# Nanobody variants against a DUF3168 domain-containing protein

The target was a DUF3168 domain-containing protein from a marine sediment metagenome.

Target sequence: MIDAVAAIREVLLADAALVVKVGDRVYLQRLPEGHDFDNQAVVLTIRGGSTDLYVPFIRPSVQFQCWGKDTIDAQETYRLLHDALHDKSRVAVGSGFLVYAFEEVHGQNLIDPDSKRPYVVAMFRAILRKD

Starting nanobody (both chains numbered sequentially): QVQLQESGGGLVQAGGSLRLSCAASGRGFDDYEIAWFRQTPGKEREFVAAIVLKYGILLYADSVKGRLTISRGNAKNTVSLQMNVLKPDDTAVYYCAARGITSLGGYDYWGQGTQVTVSS

Computed backbone of the complex, before any changes:
């Protein structure tokens, strides 16, 4: 069974422009405790998708949070994420094979009520081969 | 909501070719993924190929790769399945099916099927 989370993370970490800004700060589900909010980061969460027994691929819907020290910075994180993943096709990574990815919901600016920090939320669809 | 109708099935000799067509009615055709499935009596439905129309992405089952080709059809709102070097094992009822590209579920819309019979 393919690890969709690992595969998507590996695709992002292979993008030079994104990595220059976020480093390896591509996290799963939530920001780590003690995250320095002056740093740009991406958080991804799988939000479902069906697993069809007879179909040789999966189609997860993936939520991204794009963080930065202010709104301009968070928007930069979002543009870099978008460019790293939107319209990406036929990418082999260690954890799987990305057939295609595209944006479902354009980025929306939000403010985290606890940290008061801005972030952008967006939704992508990924299509991955089952191993 | 979309309605699908298959055509182009028939009887063909082994090694021959056949082109199936799936015609769709309704709005937003390009927002769908269109797939072909096939089913023989007493067996589970088998995925054959799919096209994500908006992006032109083609997906194939390993068993048919290289012999079957899915594409947009020549007519408006159609998808074609070109079937080459046909084998008796390709005998089945072929269905086209659709799902919205943002759907989280499976295929919600199905045609009635077209019979393909490959004789030796």
């Amino acid at each position: 069974m393919i690890d969709a989370v690992a595969a998507i993370r590996e695709v992002l970490l292979a993008d030079a422009a994104l990595v220059v800004k976020v480093g390896d700060r591509v996290y799963l589900q939530r920001l780590p405790e003690g995250h320095d909010f002056d740093n740009q980061a991406v958080v991804l969460t799988i939000r479902g998708g069906s697993t069809d027994l007879y179909v040789p691929f999966i189609r997860p819907s993936v939520q991204f949070q794009c963080w930065g020290k202010d709104t301009i910075d968070a928007q930069e994180t979002y543009r870099l994420l978008h460019d790293a993943l939107h319209d990406k096709s036929r990418v082999a990574v260690g954890s799987g094979f990305l057939v295609y990815a595209f944006e479902e919901v354009h980025g929306q600016n939000l403010i985290d009520p606890d940290s008061k920090r801005p972030y952008v939320v967006a939704m992508f669809r990924a299509i991955l081969r089952k191993d | 909501q979309v309605q699908l109708q298959e055509s182009g099935g028939g009887l063909v000799q082994a090694g021959g070719s056949l082109r199936l067509s799936c015609a769709a009615s309704g709005r937003g055709f390009d927002d769908y993924e269109i797939a072909w499935f096939r089913q023989t009596p007493g067996k589970e439905r088998e995925f054959v190929a799919a096209i994500v129309l908006k992006y032109g992405i083609l997906l194939y089952a390993d068993s048919v790769k290289g012999r079957l080709t899915i594409s947009r059809g020549n007519a408006k709102n159609t998808v074609s399945l070109q079937m080459n070097v046909l084998k008796p094992d390709d005998t089945a009822v072929y269905y086209c099916a659709a799902r919205g590209i943002t759907s989280l579920g499976g295929y919600d819309y199905w045609g009635q099927g077209t019979q393909v019979t490959v004789s030796s």

All structures and effects described here are computed predictions, not measurements, and real binding may differ.

## Ile57→Val

Ile57, in the binder's CDR2, rested against target Tyr100. Shortening it to valine was predicted to improve binding, and this variant became the current lead. Val57 touched the same ring, so the contacts alone did not explain the gain.

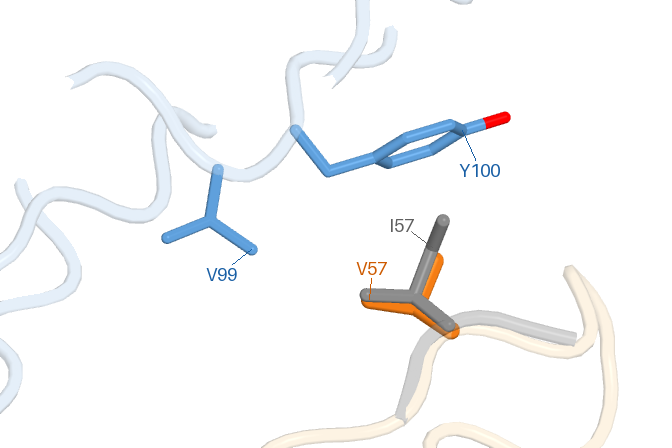
Ile57→Val near target Val99 and Tyr100, with the old side chain gray, the new one orange and target residues blue. Throughout, dashed lines are the polar contacts of just the one model drawn; only those that persist from model to model count as bonds in the text.

## Leu104→His

In CDR3, Leu104 only grazed target Gly48, Gly49, Ser50, Ser61 and Arg125. Histidine left predicted binding essentially unchanged and was not kept. It lay against both glycines and hydrogen-bonded to the Gly49 backbone, but these closer contacts brought no net benefit.

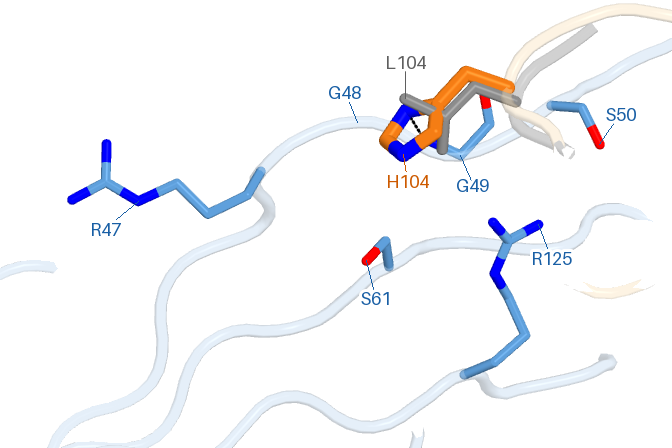
Leu104→His beside target Gly48, Gly49, Ser50, Ser61 and Arg125.

## Arg99→Ala

Arg99 in CDR3 hydrogen-bonded to target Ser50 and leaned on target Arg59, its positive charge close to those of Arg59 and Arg125. Alanine was predicted to impair binding severely and was rejected. The model could no longer place the binder reliably. Removing the like charge apparently did not make up for losing the side chain's bulk and hydrogen bond.

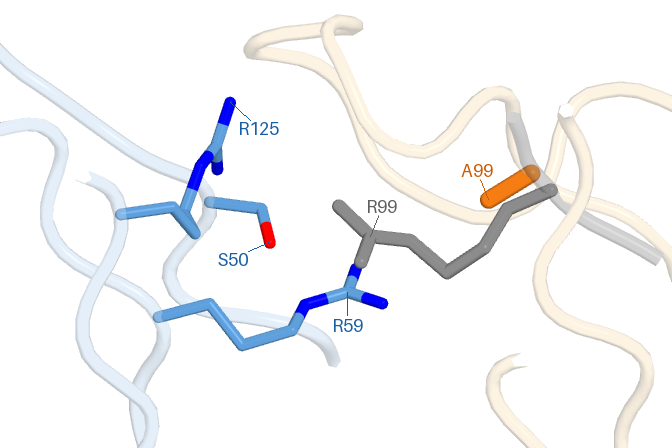
Arg99→Ala with target Ser50, Arg59 and Arg125.

## Thr102→Tyr, Leu104→Gln and Tyr107→Trp

Three CDR3 residues changed together. Thr102 had touched target Glu104 and made a backbone hydrogen bond to Arg125, Leu104 had sat loosely near target Gly48 and Gly49, and Tyr107 had hydrogen-bonded to target Arg59. The combination was predicted to improve binding and became the current lead.

Tyr102 kept the threonine's contacts and also reached target Phe102. Gln104 hydrogen-bonded to the target's Gly49 backbone, and Trp107 bonded to target Asp52 in place of Arg59. Elsewhere, binder Leu59 gained contact with target Ile127. The added nonpolar contact may have helped, but no single replacement could be credited.

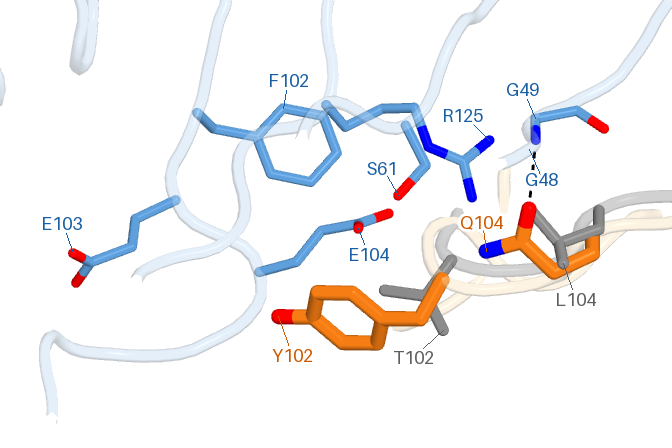
Thr102→Tyr and Leu104→Gln near target Gly48, Gly49, Phe102, Glu104 and Arg125.

## Glu33→Leu, Arg99→Tyr and Ile101→Leu

Glu33 in CDR1 formed a salt bridge with target Arg59, Arg99 hydrogen-bonded to target Ser50, and Ile101 in CDR3 touched target Phe102. Together, the replacements were predicted to impair binding greatly, and the current lead stood. No dependable binding arrangement emerged. Leucine cannot form the salt bridge, which is one plausible cause, though either of the other replacements could have been responsible.

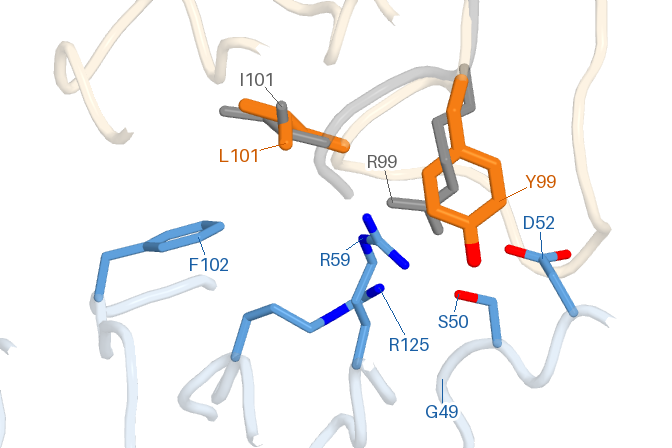
Arg99→Tyr and Ile101→Leu, laid onto the earlier design's pose, near target Ser50, Arg59, Phe102 and Arg125.

## Tyr55→Trp, Val57→Thr and Tyr102→Ser

Binder Tyr55 in CDR2 lay against target Tyr100 and Phe102, with binder Val57 also on Tyr100. Binder Tyr102 contacted target Phe102, Glu104 and Arg125. This variant was predicted to impair binding sharply and was dropped. Its position on the target became uncertain. All three replacements altered the size or polarity of residues around the target's aromatic pair, suggesting that this patch needed a close fit, although their effects could not be separated.

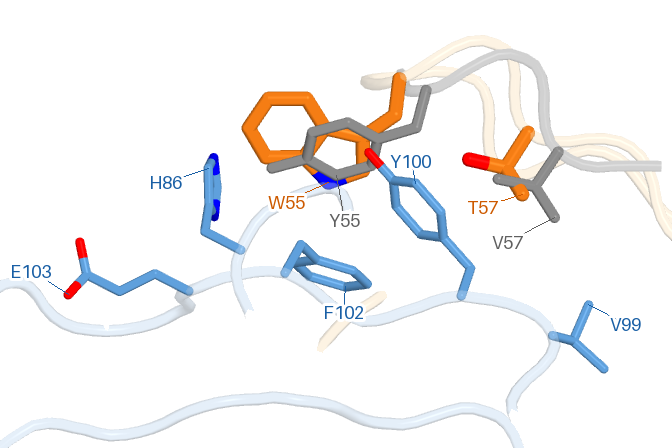
Tyr55→Trp and Val57→Thr near target Val99, Tyr100 and Phe102.

## Gly106→Lys

Gly106 in CDR3 just brushed target Asp52. With lysine there, a large impairment of binding was predicted, so glycine stayed. Despite its opposite charge, Lys106 made no lasting contact with Asp52 or any other target residue, and binder Arg99 was no longer close to target Arg125. The contacts did not explain the loss, but the loop may have needed glycine's small size or backbone freedom.

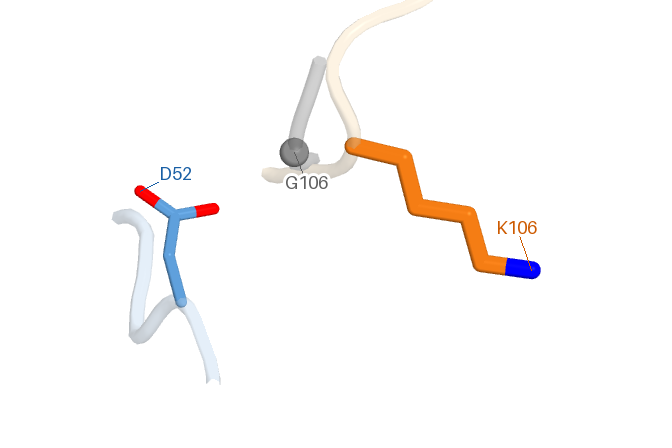
Gly106→Lys beside target Asp52.

## Gln104→His

Binder Gln104 hydrogen-bonded to the backbone of target Gly49. Histidine was predicted to improve binding and entered the current lead. Its ring lay against target Gly48 and Gly49, though without that hydrogen bond. Glycines leave the backbone exposed, which may suit a small, flat ring. Histidine had earlier only matched leucine, but both the residue replaced and its neighbors were now different.

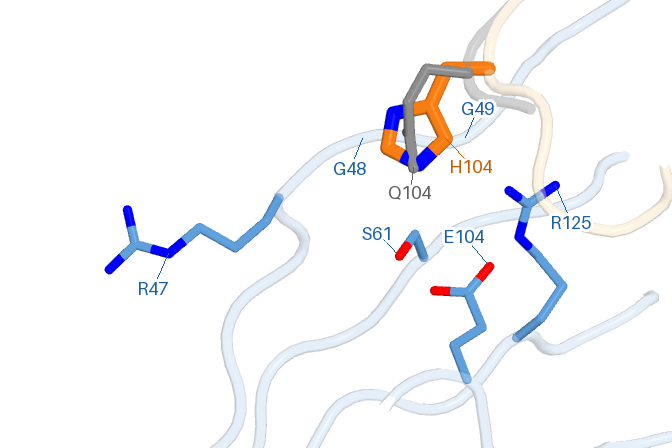
Gln104→His near target Gly48, Gly49, Ser61 and Arg125.

## Tyr102→His

Binder Tyr102 touched target Phe102 and Glu104, while its backbone bonded to Arg125. Predicted binding was about the same with histidine, and tyrosine was retained. His102 lost the Phe102 contact, kept the others and added a hydrogen bond to target Glu104. The polar gain may have offset the lost aromatic contact.

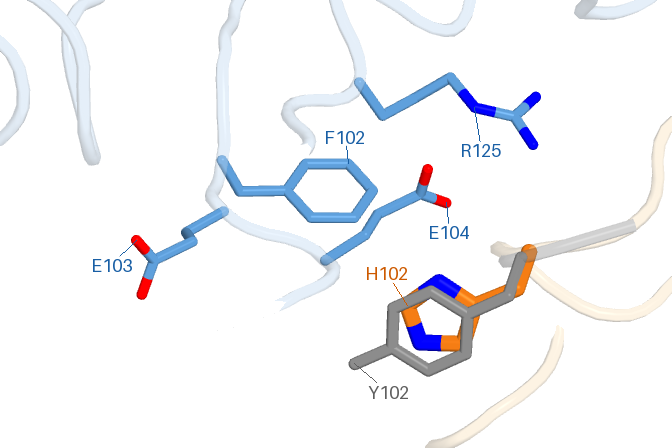
Tyr102→His with target Phe102, Glu104 and Arg125.

## His104→Phe

Binder His104 covered target Gly48 and Gly49. Phenylalanine was predicted to impair binding and was not adopted. It still touched Gly48 but met target Ser61 instead of Gly49. A larger ring with no hydrogen-bonding atoms probably fitted this exposed backbone less well.

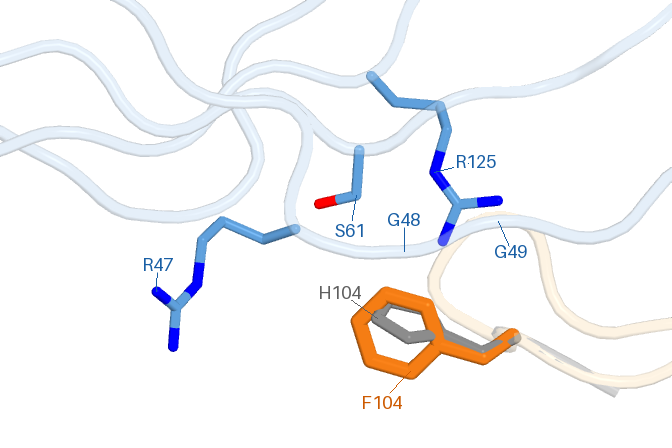
His104→Phe near target Gly48, Gly49 and Ser61.

## Arg99→Asp

In the current lead, binder Arg99 hydrogen-bonded to target Ser50 and formed a salt bridge with Asp52, while remaining near the like charge of Arg59. Reversing its charge was predicted to impair binding severely, so the variant was discarded. The model found no trustworthy placement for it. Aspartate might have attracted target Arg59, but it would also repel Asp52 and, like alanine, may have been too short to fill the space.

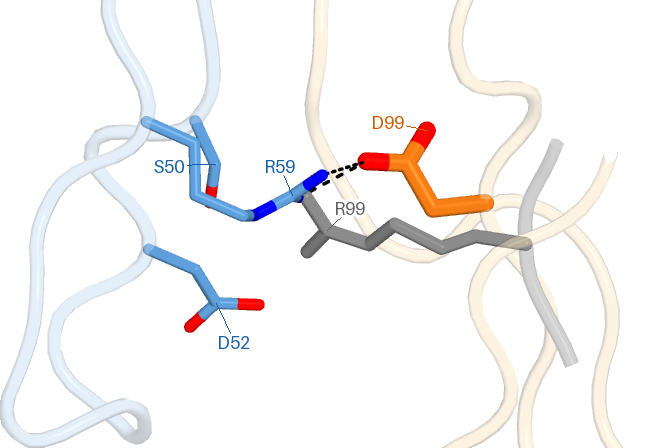
Arg99→Asp with target Ser50, Asp52 and Arg59.

## Arg99→Leu

The next replacement removed the same arginine, with its bonds to target Ser50 and Asp52 and its charge near Arg59. Leucine was predicted to improve binding, giving a new current lead.

Leu99 nestled against target Ser50 and Arg59. Binder Ser103 and Gly105 gained backbone hydrogen bonds to Ser50, while binder His104 lost its close packing with target Gly49. Taken with the alanine and aspartate results, this suggested that the site needed bulk more than charge. Leucine could supply that bulk without repelling Arg59.

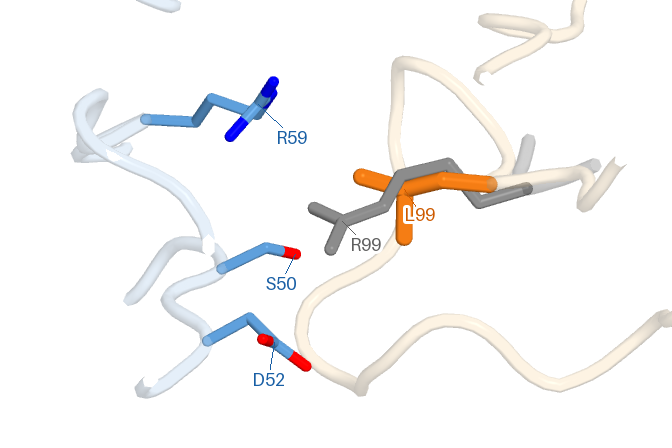
Arg99→Leu with target Ser50, Asp52 and Arg59.

## Leu59→Trp

Leu59 in the binder's CDR2 sat against a hydrophobic cluster of target Phe57, Val99 and Ile127. Tryptophan was predicted to impair binding greatly and was rejected. The complex had no well-defined arrangement, possibly because the double ring was too large for the space leucine had occupied.

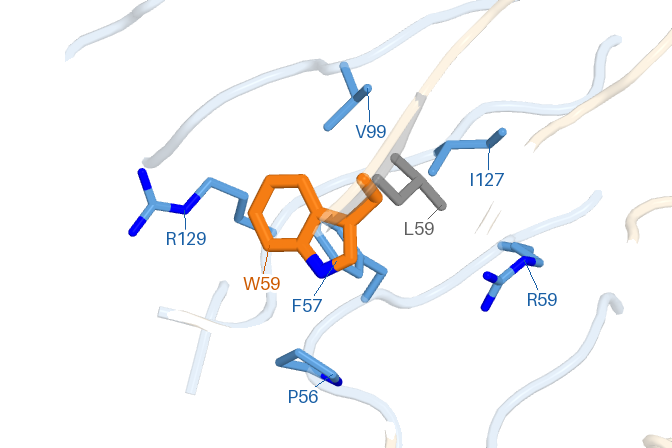
Leu59→Trp, laid onto the earlier design's pose, near target Phe57, Val99 and Ile127.

## Gly105→Pro

The backbone of binder Gly105 hydrogen-bonded to target Ser50. Proline was predicted to impair binding drastically, and the current lead was unchanged. The model could not settle on a placement for this variant. Proline lacks an amide hydrogen and restricts the backbone, and either property could have disrupted the loop's approach to Ser50.

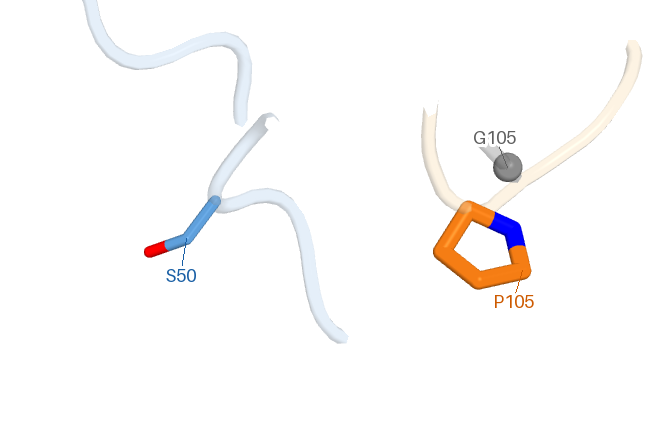
Gly105→Pro beside target Ser50.

## His104→Tyr

Binder His104 now touched target Gly48 and hydrogen-bonded to the Gly49 backbone. Tyrosine was predicted to impair binding, so histidine remained. Like phenylalanine, Tyr104 contacted Gly48 and Ser61 and lost Gly49. Even a new hydrogen bond to target Ser61 did not compensate, suggesting that a compact ring able to meet Gly49 mattered more than polarity alone.

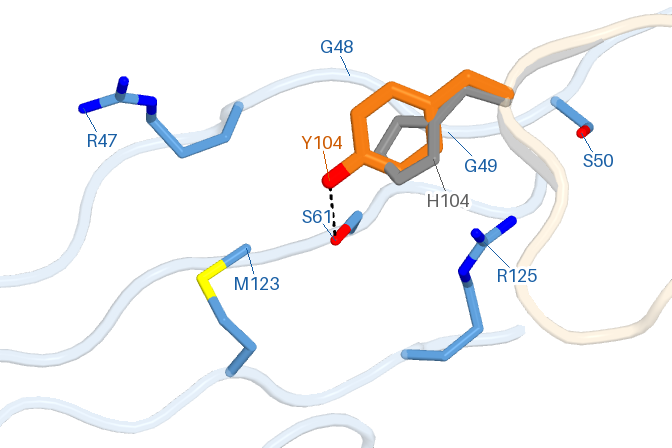
His104→Tyr near target Gly48, Gly49 and Ser61.

## Gly105→Arg

Binder Gly105, with its backbone bond to target Ser50, was also replaced by arginine. This made little difference to predicted binding and was not carried forward. Arg105 preserved the bond and added no contacts. Together with the proline result, this implied that the backbone did the work here and that there was room for a side chain.

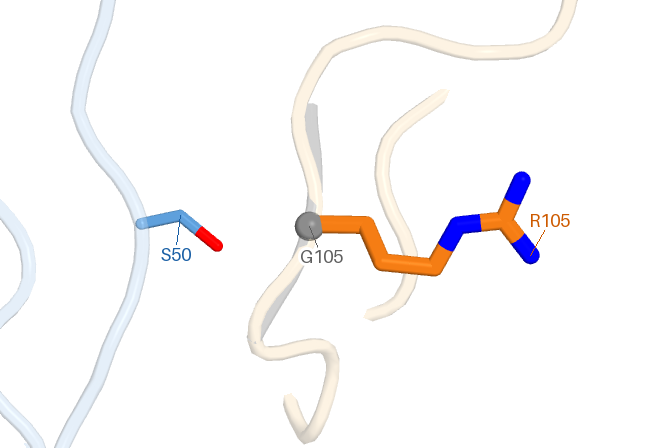
Gly105→Arg beside target Ser50.

## Leu59→Asn

This replacement returned to binder Leu59 and its neighbors, target Phe57, Val99 and Ile127. A severe impairment of binding was predicted for asparagine, and leucine was kept. The binder again lacked a reliable position. Asparagine is close to leucine in size, but its amide would be poorly satisfied among nonpolar side chains. With tryptophan also disfavored, the site appeared to select for both size and hydrophobicity.

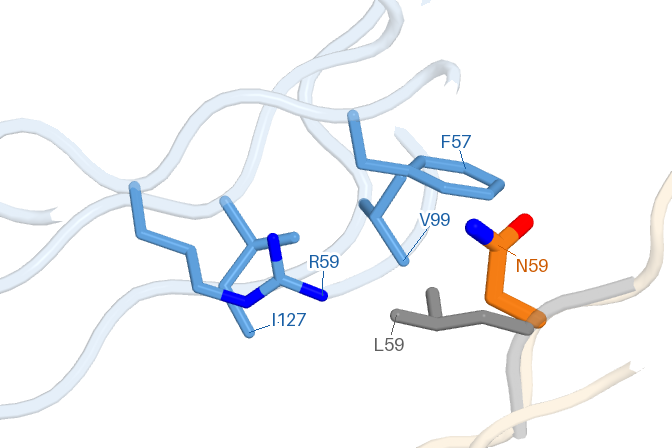
Leu59→Asn, laid onto the earlier design's pose, near target Phe57, Val99 and Ile127.

## Tyr102→Asp

Binder Tyr102 lay against target Phe102 and Glu104 and held its backbone bond to Arg125. Aspartate was predicted to impair binding greatly and was set aside. No convincing complex resulted. Threonine, tyrosine and histidine had all been accommodated here, so the likeliest problem was a negative charge next to target Glu104.

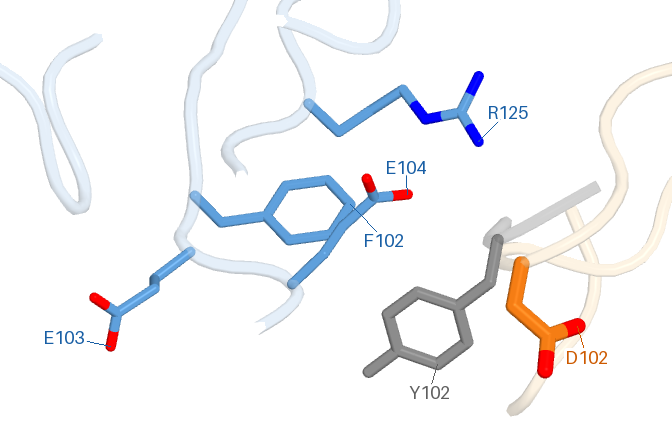
Tyr102→Asp with target Phe102, Glu104 and Arg125.

## The final design

The best design overall was the lead established by Arg99→Leu. It differed from the start by Ile57→Val, Arg99→Leu, Thr102→Tyr, Leu104→His and Tyr107→Trp. Its predicted binding was greatly improved, and its interface was modelled with confidence.

Final sequence: QVQLQESGGGLVQAGGSLRLSCAASGRGFDDYEIAWFRQTPGKEREFVAAIVLKYGVLLYADSVKGRLTISRGNAKNTVSLQMNVLKPDDTAVYYCAALGIYSHGGWDYWGQGTQVTVSS

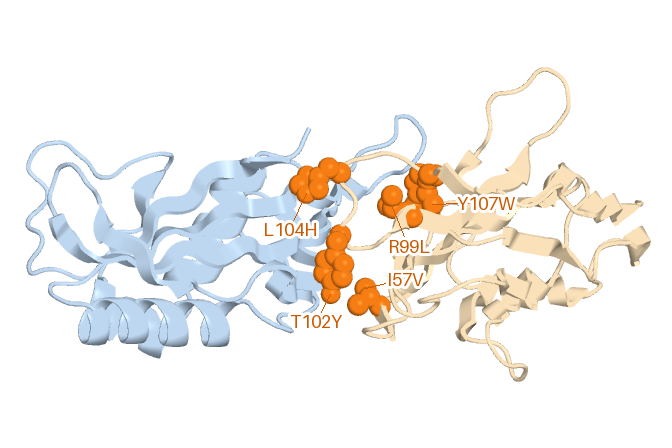
The whole final complex, with the target pale blue, the binder pale orange and the side chains that differ from the start as orange spheres.

## What this target wants from a binder

The predictions favored close nonpolar contact with the target's strands. Binder position 59 needed a medium-sized hydrophobic residue against target Phe57, Val99 and Ile127, and leucine far outperformed tryptophan and asparagine. Binder Tyr55, Val57, Ile101 and Tyr102 covered target Tyr100 and Phe102. Position 102 accepted histidine as readily as tyrosine, but an acidic residue beside target Glu104 should be avoided.

Near target Ser50 and Arg59, the predictions favored uncharged bulk at binder position 99, with leucine ahead of arginine and both alanine and aspartate strongly disfavored. At target Gly48 and Gly49, they preferred histidine at binder position 104 to glutamine or larger rings. The backbone of binder residues 102, 103 and 105 anchored CDR3 to target Arg125 and Ser50. Proline at 105 and lysine at 106 should be avoided in this loop.

The final model also included salt bridges from binder Glu33 to target Arg59 and from binder Arg45 to target Asp52, which binder Trp107 touched as well. Binder Leu58 made a backbone bond to target Arg90, and framework residues Phe37, Glu44 and Phe47 met the target from Tyr54 to Phe57. None of these binder residues was varied alone, so their individual importance remained unknown.